The site considered here on YjcQ, a protein from Enterococcaceae, is largely polar. Acidic, basic and amide side chains from its helices lie beside loops bearing a few aromatic and aliphatic groups. An antibody Fv must replace the water around those polar groups with suitable partners while also fitting the nonpolar patches.

Every structure and binding outcome described here is a computational prediction, not a measurement.

Target sequence: MKNIQMPSESEYVLTAMYKEFLDRYKNGIPRNKAKIFGHQSNIGNLVPEIWEEDLKGLLDELKELGLISATGGSDIYQYVSLTTNGISYMEYRAGNKIEDAIKSLVSLKSLLPSNK

Starting Fv: VH: DVQLQESGPSLVKPSQTLSLTCSVTGDSLTSGRWSWIRKFPGNRLEYMGYVTFNGKILYNPSLKSRISITRDTSKNQYYLDLNSVTTEDTATYYCANTADGYWGQGTLVTVSA VL: DIVLTQSPATLSVTPGNSVSLSCRASQSVGDVLHWYQQKSHESPRLLIKAAWVLISGIPSRFSGSGSGTDFTLSINSVETEDFGMYFCQQHNFKSATFGGGTKLEIK

Predicted complex (target, then binder):
């Protein structure tokens, strides 16, 4: 898990989901619910720098790596969640504090192309 | 600590263009999705449109013929122009980053002869 | 476009009682449904995102449920600061619409 390689855009999406997961947990939501994102558009709202047309493909990459689970629809995932592996990967990379996840997110944001 | 503030005239005559500015501090326009929303006197909210970090724009279809949203990233400001206004355009206008839950204070614009 | 219909238009309640506010979508929005509170002369405040996710700093007496077309905002034991307008909103990358609102007022 520690040596997973992925494009910066995919890591940005995963890190944004993880930051949201940490925020939910800090706000009193149990971990087994905090990892559930539901419809793909709820993730798109976390990453406004990603074209909506590209988000599906980035989620496909994360699913293939086992870092999220995603089901439903041919064009848009209807049910997305972080997996245990996705959470463990992010704890290793960005730590378990929301402040550190925010720092990682800012760093990855700076690597995004100016146009998707 | 993101702050948004609307500025512009509080009174506009019918048939003129309503022009507003949103000044953003604490975050960059190149880092998000920046919206205009208005509230009519009957408490109905209407989403008018947005501009993205890279300048892509989406307009509410009902306003598409009259609305223009632009930005100036060097000033960290984005703008609303609404053409050919009528008294039915009287509303409180908000700029917002609704994804993160940040809203301006709102500015009342009255369209009256 | 997607139409969000909120009911009732006005709900009168004595503080301490519980209420439920309804939002119905003309077509499925999955769970991409948000709830806002707006008090007089204030900007809207986000309470609930993604149908059920309580926003940090919002009291736990607020909760949301539903998916698809039928959504509910619940307030357990209404307090005097809870009176005002409540709006549902769907917002995805293609469109955004608000419901017509429910006014919560003191009985």

Residues are numbered sequentially along each chain, without an antibody numbering scheme. Each variant is compared with the parent sequence, meaning the best design up to that point.

## Variant 1

Heavy-chain S31G is combined with light-chain D31E/A50N/I55V. In the parent sequence, S31 hydrogen-bonds to target K109, and D31 to target N42 and the H39 backbone. A50 grazes target N42, while I55 has no consistent contact.

The variant is expected to be a much weaker binder, and it yields no reliable complex. Losing the serine hydroxyl or lengthening the aspartate could disrupt hydrogen bonds, but the four substitutions cannot be separated.

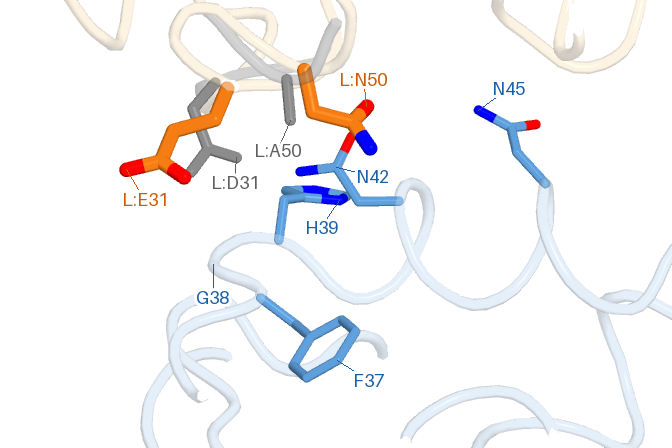
Light-chain D31E/A50N near target F37, H39 and N42, with old side chains gray, new ones orange and target residues blue. Each close-up shows one of several predicted models, with close polar atoms joined by dashes; a bond that most other predictions lack is treated as absent in the text.

## Variant 2

Heavy-chain N54L replaces a CDR-H2 asparagine that rests against target W51.

The predicted effect is strongly negative, leaving the binding mode uncertain. Leucine might seem a natural neighbor for tryptophan, but it cannot hydrogen-bond through its side chain. This result suggests that the asparagine's polarity or shape matters here.

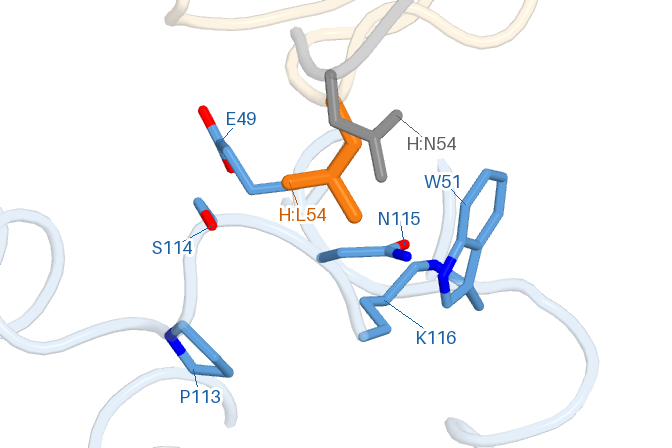
Heavy-chain N54L beside target E49, W51 and P113.

## Variant 3

Light-chain D31H/V32E/F93H alters three contact residues. D31 hydrogen-bonds to target H39 and N42, V32 lies against H39 and S41, and F93 meets E52 and I76.

This combination comes out far behind in the prediction, without a dependable placement on the target. Removing the aspartate's hydrogen bonds while making two nonpolar contacts polar may be too disruptive.

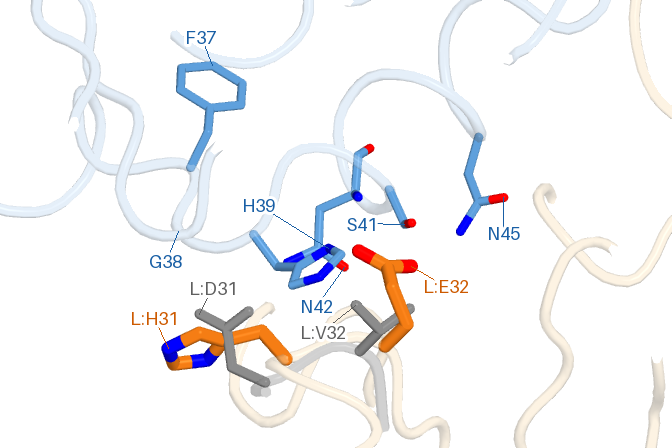
Light-chain D31H/V32E near target H39, S41 and N42.

## Variant 4

Heavy-chain N54F accompanies light-chain H34Q/K49Y. N54 contacts target W51, H34 brushes N42 and N45, and the framework residue K49 forms a salt bridge with E20.

The variant is predicted to bind much more weakly, and its orientation is unresolved. Position 54 again loses its amide, and tyrosine cannot preserve the salt bridge. Either could contribute.

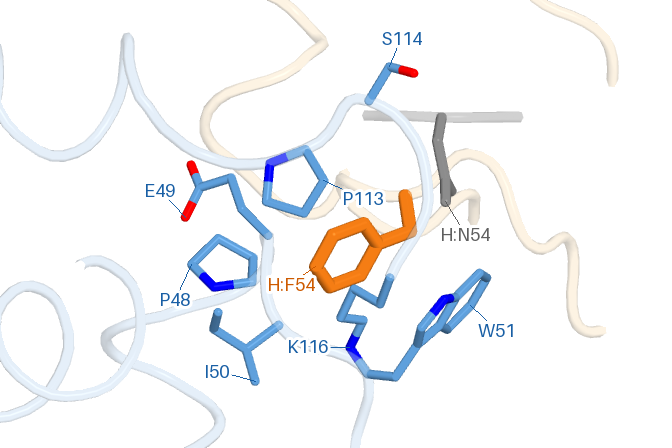
Heavy-chain N54F near target E49, W51 and P113.

## Variant 5

Heavy-chain L29I/I57L/A99V joins light-chain F93Y. L29 and I57 make no consistent target contact, A99 in CDR-H3 just reaches target N45, and F93 lies against E52 and I76.

The predicted effect is positive, and this becomes the parent sequence. V99 sits more fully against N45, Y93 retains both contacts, and positions 29 and 57 still lack a steady partner. The larger valine may improve the fit, although no substitution is isolated.

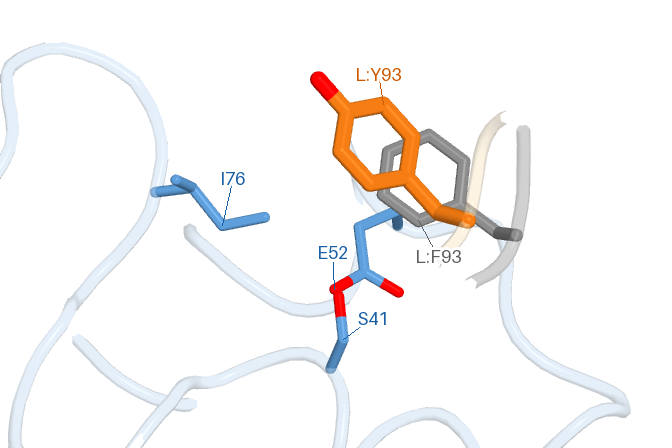
Light-chain F93Y beside target S41, E52 and I76.

## Variant 6

Heavy-chain L57K is paired with light-chain I55Y/Y93H. L57 has no steady partner, I55 lightly touches target N27, and Y93 contacts E52 and I76.

A much weaker binder is expected, with no trustworthy complex to inspect. As in variant 3, histidine may fill position 93 less well than a six-membered ring, though both tests include other changes.

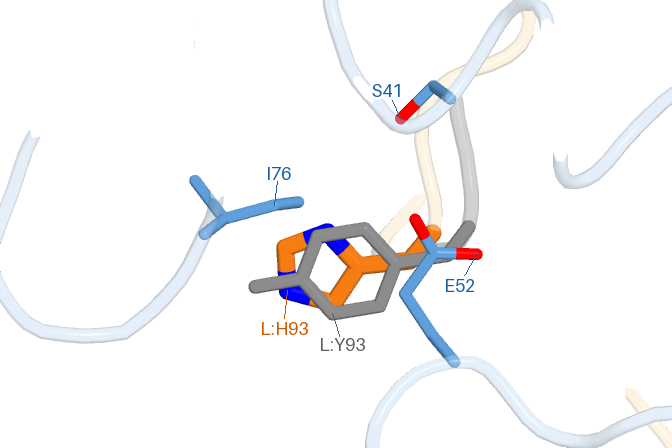
Light-chain Y93H near target S41, E52 and I76.

## Variant 7

The substitutions are light-chain H34S/A50L/I55L/Y93R. H34, A50 and I55 skim target N45, N42 and N27, respectively, while Y93 rests on E52 and I76.

In the prediction, this variant falls far behind and has no well-defined binding mode. Arginine could complement E52, but any such benefit apparently fails to offset losing the ring or altering the other three positions.

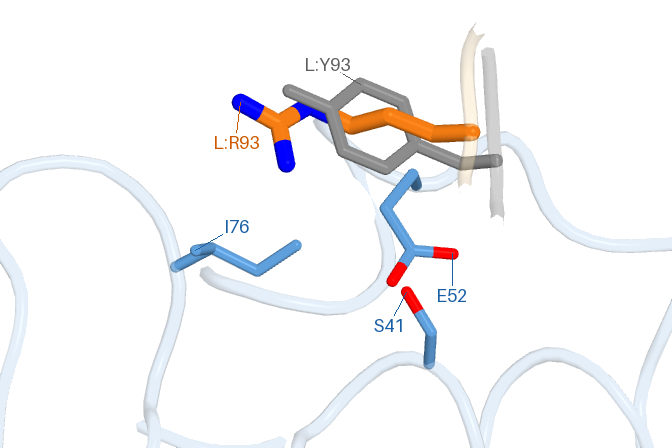
Light-chain Y93R near target S41, E52 and I76.

## Variant 8

Light-chain G30H adds a side chain in CDR-L1, where glycine makes only marginal contact with target H39.

The variant is predicted to bind more tightly and becomes the parent sequence. H30 now lies against H39. The imidazole probably helps by supplying contact surface that glycine lacks.

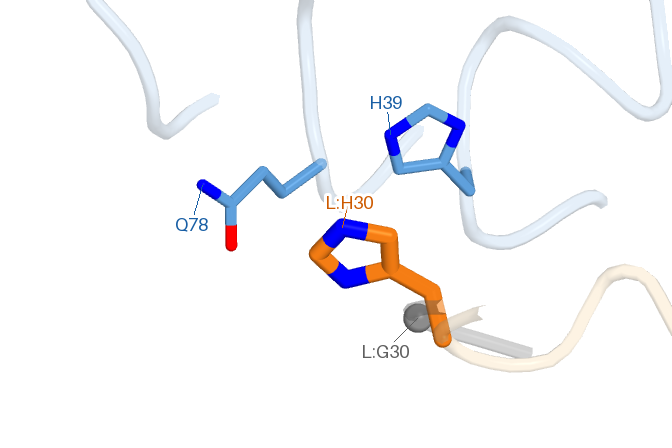
Light-chain G30H beside target H39 and Q78.

## Variant 9

Light-chain H30S/H34V/K49R changes the residue resting on target H39, the one brushing N42 and N45, and the salt-bridge partner of E20.

The predicted effect is large and negative. S30 still touches H39 and R49 keeps the salt bridge, but V34 loses contact. The Fv also shifts, costing heavy-chain T52, N54 and K56 interactions with target P48 and E49. Preserving local contacts need not preserve the rest of an interface.

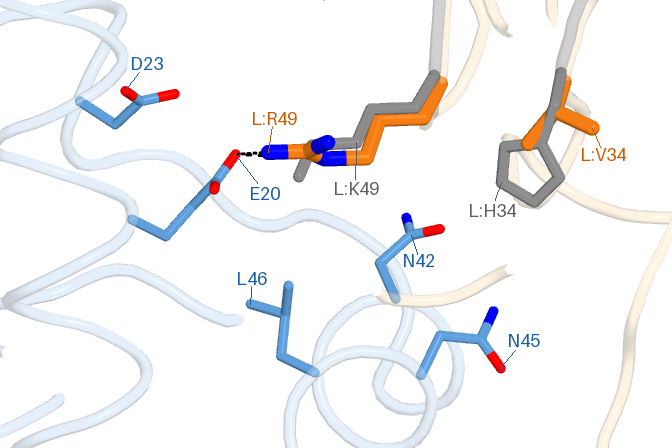
Light-chain K49R/H34V near target E20, N42 and N45.

## Variant 10

Heavy-chain F53Q/G55A comes with light-chain V53I. F53 contacts target E49 and K109, G55 grazes N115, and V53 lies against R24.

This variant is expected to be a weaker binder. Q53 keeps only E49, A55 brushes W51, and I53 stays on R24. Heavy-chain T52 and K56 lose contacts with target P48, as does light-chain V32 with N42. The phenyl ring may span the aliphatic stems of E49 and K109 better than glutamine does.

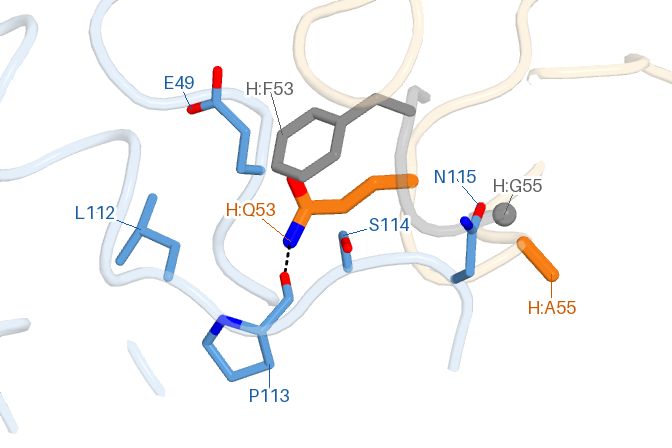
Heavy-chain F53Q/G55A near target E49, P113 and N115.

## Variant 11

Heavy-chain S31F/T52Y is combined with light-chain W52E/I55N. S31 lightly touches target E49 and K109, and T52 sits against P48 and E49. W52 covers target I29 and K33, while I55 grazes N27.

Much weaker binding is predicted, with no reliable orientation. Two new rings may crowd the heavy-chain side, while glutamate removes a broad nonpolar surface from the light-chain side.

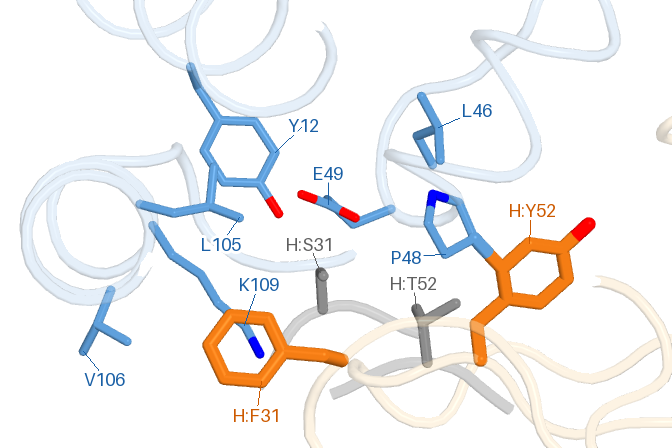
Heavy-chain S31F/T52Y near target P48, E49 and K109.

## Variant 12

Heavy-chain R33Y/F53V/V99A touches all three heavy-chain CDRs. R33 hydrogen-bonds to target N45 and rests on N45 and P48, F53 meets E49 and K109, and V99 contacts N45.

The variant comes out far behind in the prediction, and its placement is uncertain. Replacing the guanidinium group and shrinking two side chains plausibly removes too much support around N45 and E49.

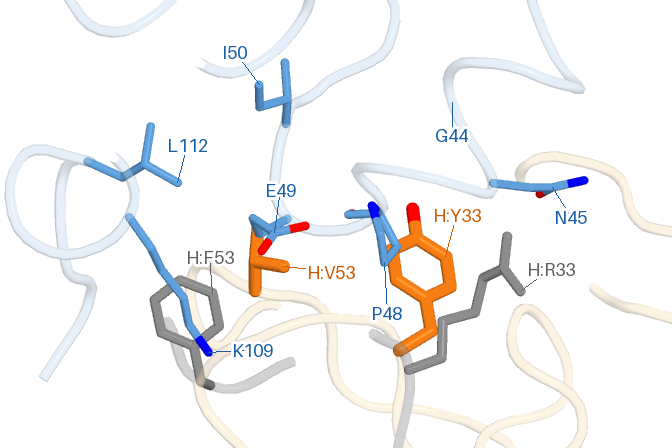
Heavy-chain R33Y/F53V near target N45, P48, E49 and K109.

## Variant 13

Heavy-chain R33Y/N54D joins light-chain L54A/Y93R. R33 engages target N45 and P48, and N54 now hydrogen-bonds to the E49 backbone. The L54 backbone bonds to target N27, and Y93 contacts E52 and I76.

The predicted effect is negative. R93 forms a salt bridge with E52 and hydrogen bonds to the target backbone at G44, V47 and I50, while A54 keeps its backbone bond. However, Y33 loses N45, D54 trades E49 for W51, and heavy-chain K56 loses its bonds to the P48 and I50 backbone. These losses may outweigh the new interactions.

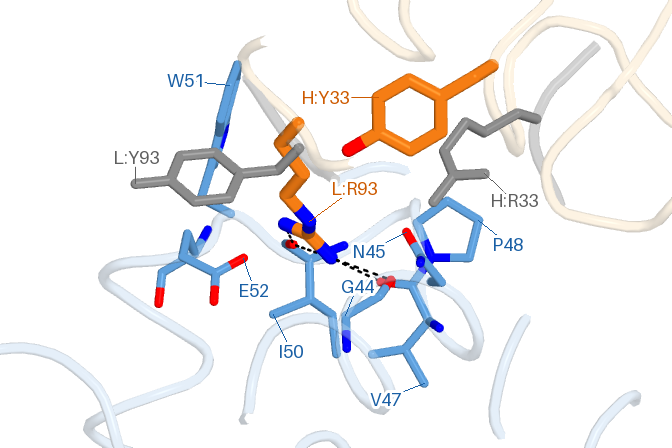
Light-chain Y93R and heavy-chain R33Y near target G44, N45, P48 and E52.

## Variant 14

Light-chain H30S, on its own, replaces the ring lying against target H39.

The variant is predicted to bind far more weakly and gives no dependable complex. Together with variant 8, this suggests that histidine provides a fit that the small glycine and serine cannot match.

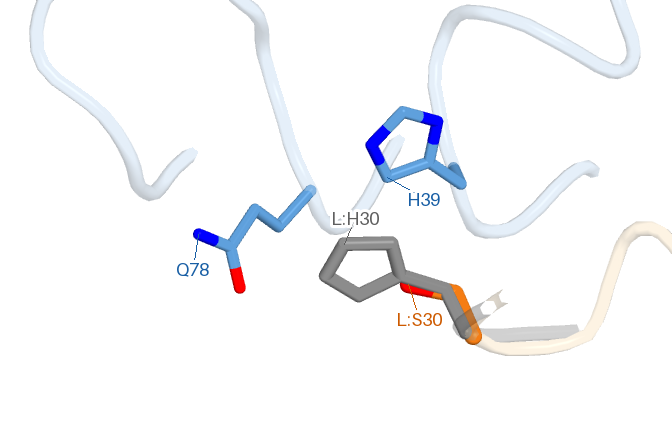
Light-chain H30S near target H39 and Q78.

## Variant 15

Heavy-chain T30E/N54L/G55T accompanies light-chain L54H. T30 has no consistent partner, N54 bonds to the target E49 backbone, and G55 skims N115. Light-chain L54 bonds through its backbone to target N27.

A weaker binder is expected. Heavy-chain L54 contacts target L112 but loses the hydrogen bond, and neither E30 nor T55 finds a steady partner. Light-chain H54 retains the N27 bond, which needs no particular side chain. The lost amide is a likely contributor, given variant 2.

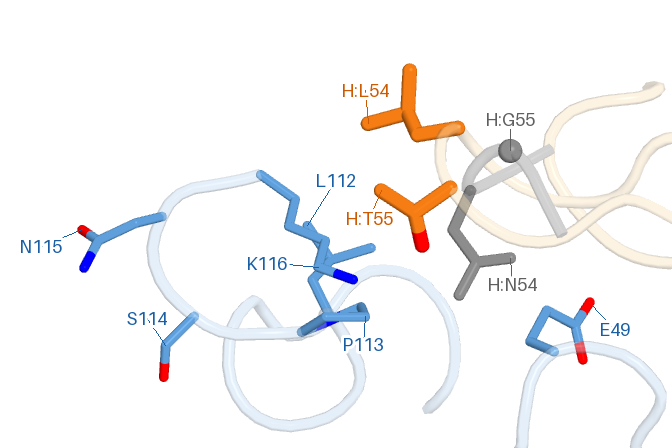
Heavy-chain N54L/G55T near target E49, L112 and N115.

## Variant 16

Heavy-chain V99T is paired with light-chain K49H/A50Q. V99 rests on target N45, K49 forms the salt bridge with E20, and A50 just reaches N42.

This variant comes out ahead in the prediction and is kept. Q50 hydrogen-bonds to target R24 and the I36 backbone and lies against F37 and N42. H49 holds E20 through a hydrogen bond, while T99 only grazes N45 and P48. Heavy-chain N54 gains contacts with target W51 and S114, and light-chain V32 loses N42. Glutamine's reach and polarity offer a plausible explanation, but the credit belongs to the set.

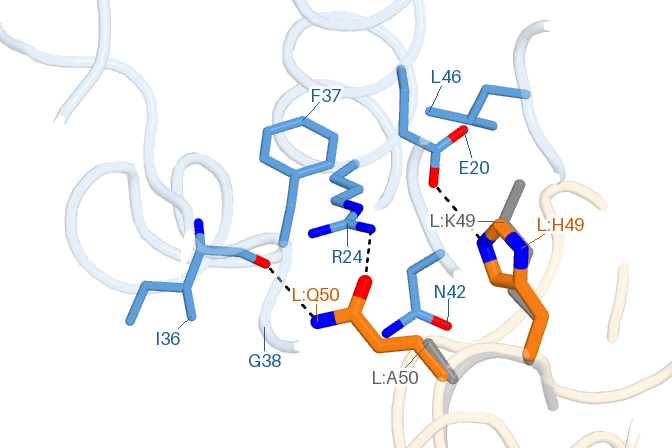
Light-chain A50Q/K49H near target E20, R24, I36, F37 and N42.

## What the target favors

Variant 16 is the best design overall and is expected to be a much stronger binder than the starting Fv, with a confidently modelled interface. It carries heavy-chain L29I/I57L/A99T and light-chain G30H/K49H/A50Q/F93Y.

Final Fv: VH: DVQLQESGPSLVKPSQTLSLTCSVTGDSITSGRWSWIRKFPGNRLEYMGYVTFNGKLLYNPSLKSRISITRDTSKNQYYLDLNSVTTEDTATYYCANTTDGYWGQGTLVTVSA VL: DIVLTQSPATLSVTPGNSVSLSCRASQSVHDVLHWYQQKSHESPRLLIHQAWVLISGIPSRFSGSGSGTDFTLSINSVETEDFGMYFCQQHNYKSATFGGGTKLEIK

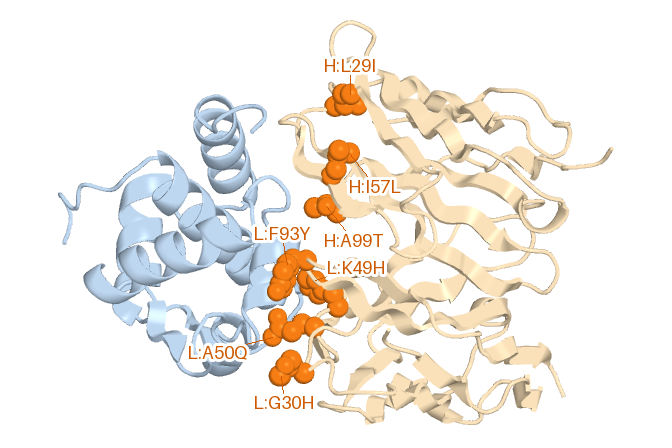
The final complex, with the target pale blue, the binder pale orange and side chains that differ from the start shown as orange spheres.

On the heavy chain, the predictions favor arginine at 33 against target N45 and P48, a compact threonine at 52, and phenylalanine at 53 across E49 and K109. Asparagine at 54 and lysine at 56 supply hydrogen bonds to the target backbone around P48 to I50.

On the light chain, they favor histidine at 30 against target H39, aspartate at 31 for H39 and N42, and valine at 32. The preferred design also has a hydrogen-bonding partner for E20 at 49, glutamine reaching R24 and I36 from 50, tryptophan at 52 over I29 and K33, and tyrosine at 93 against E52.

The clearest changes to avoid, each tested alone, are leucine at heavy-chain 54 and serine at light-chain 30. The remaining preferences rest on modelled contacts and grouped substitutions. They argue against crowding heavy-chain 52, replacing the interface's aromatic rings with charged groups, or gaining a salt bridge at the expense of established hydrogen bonds.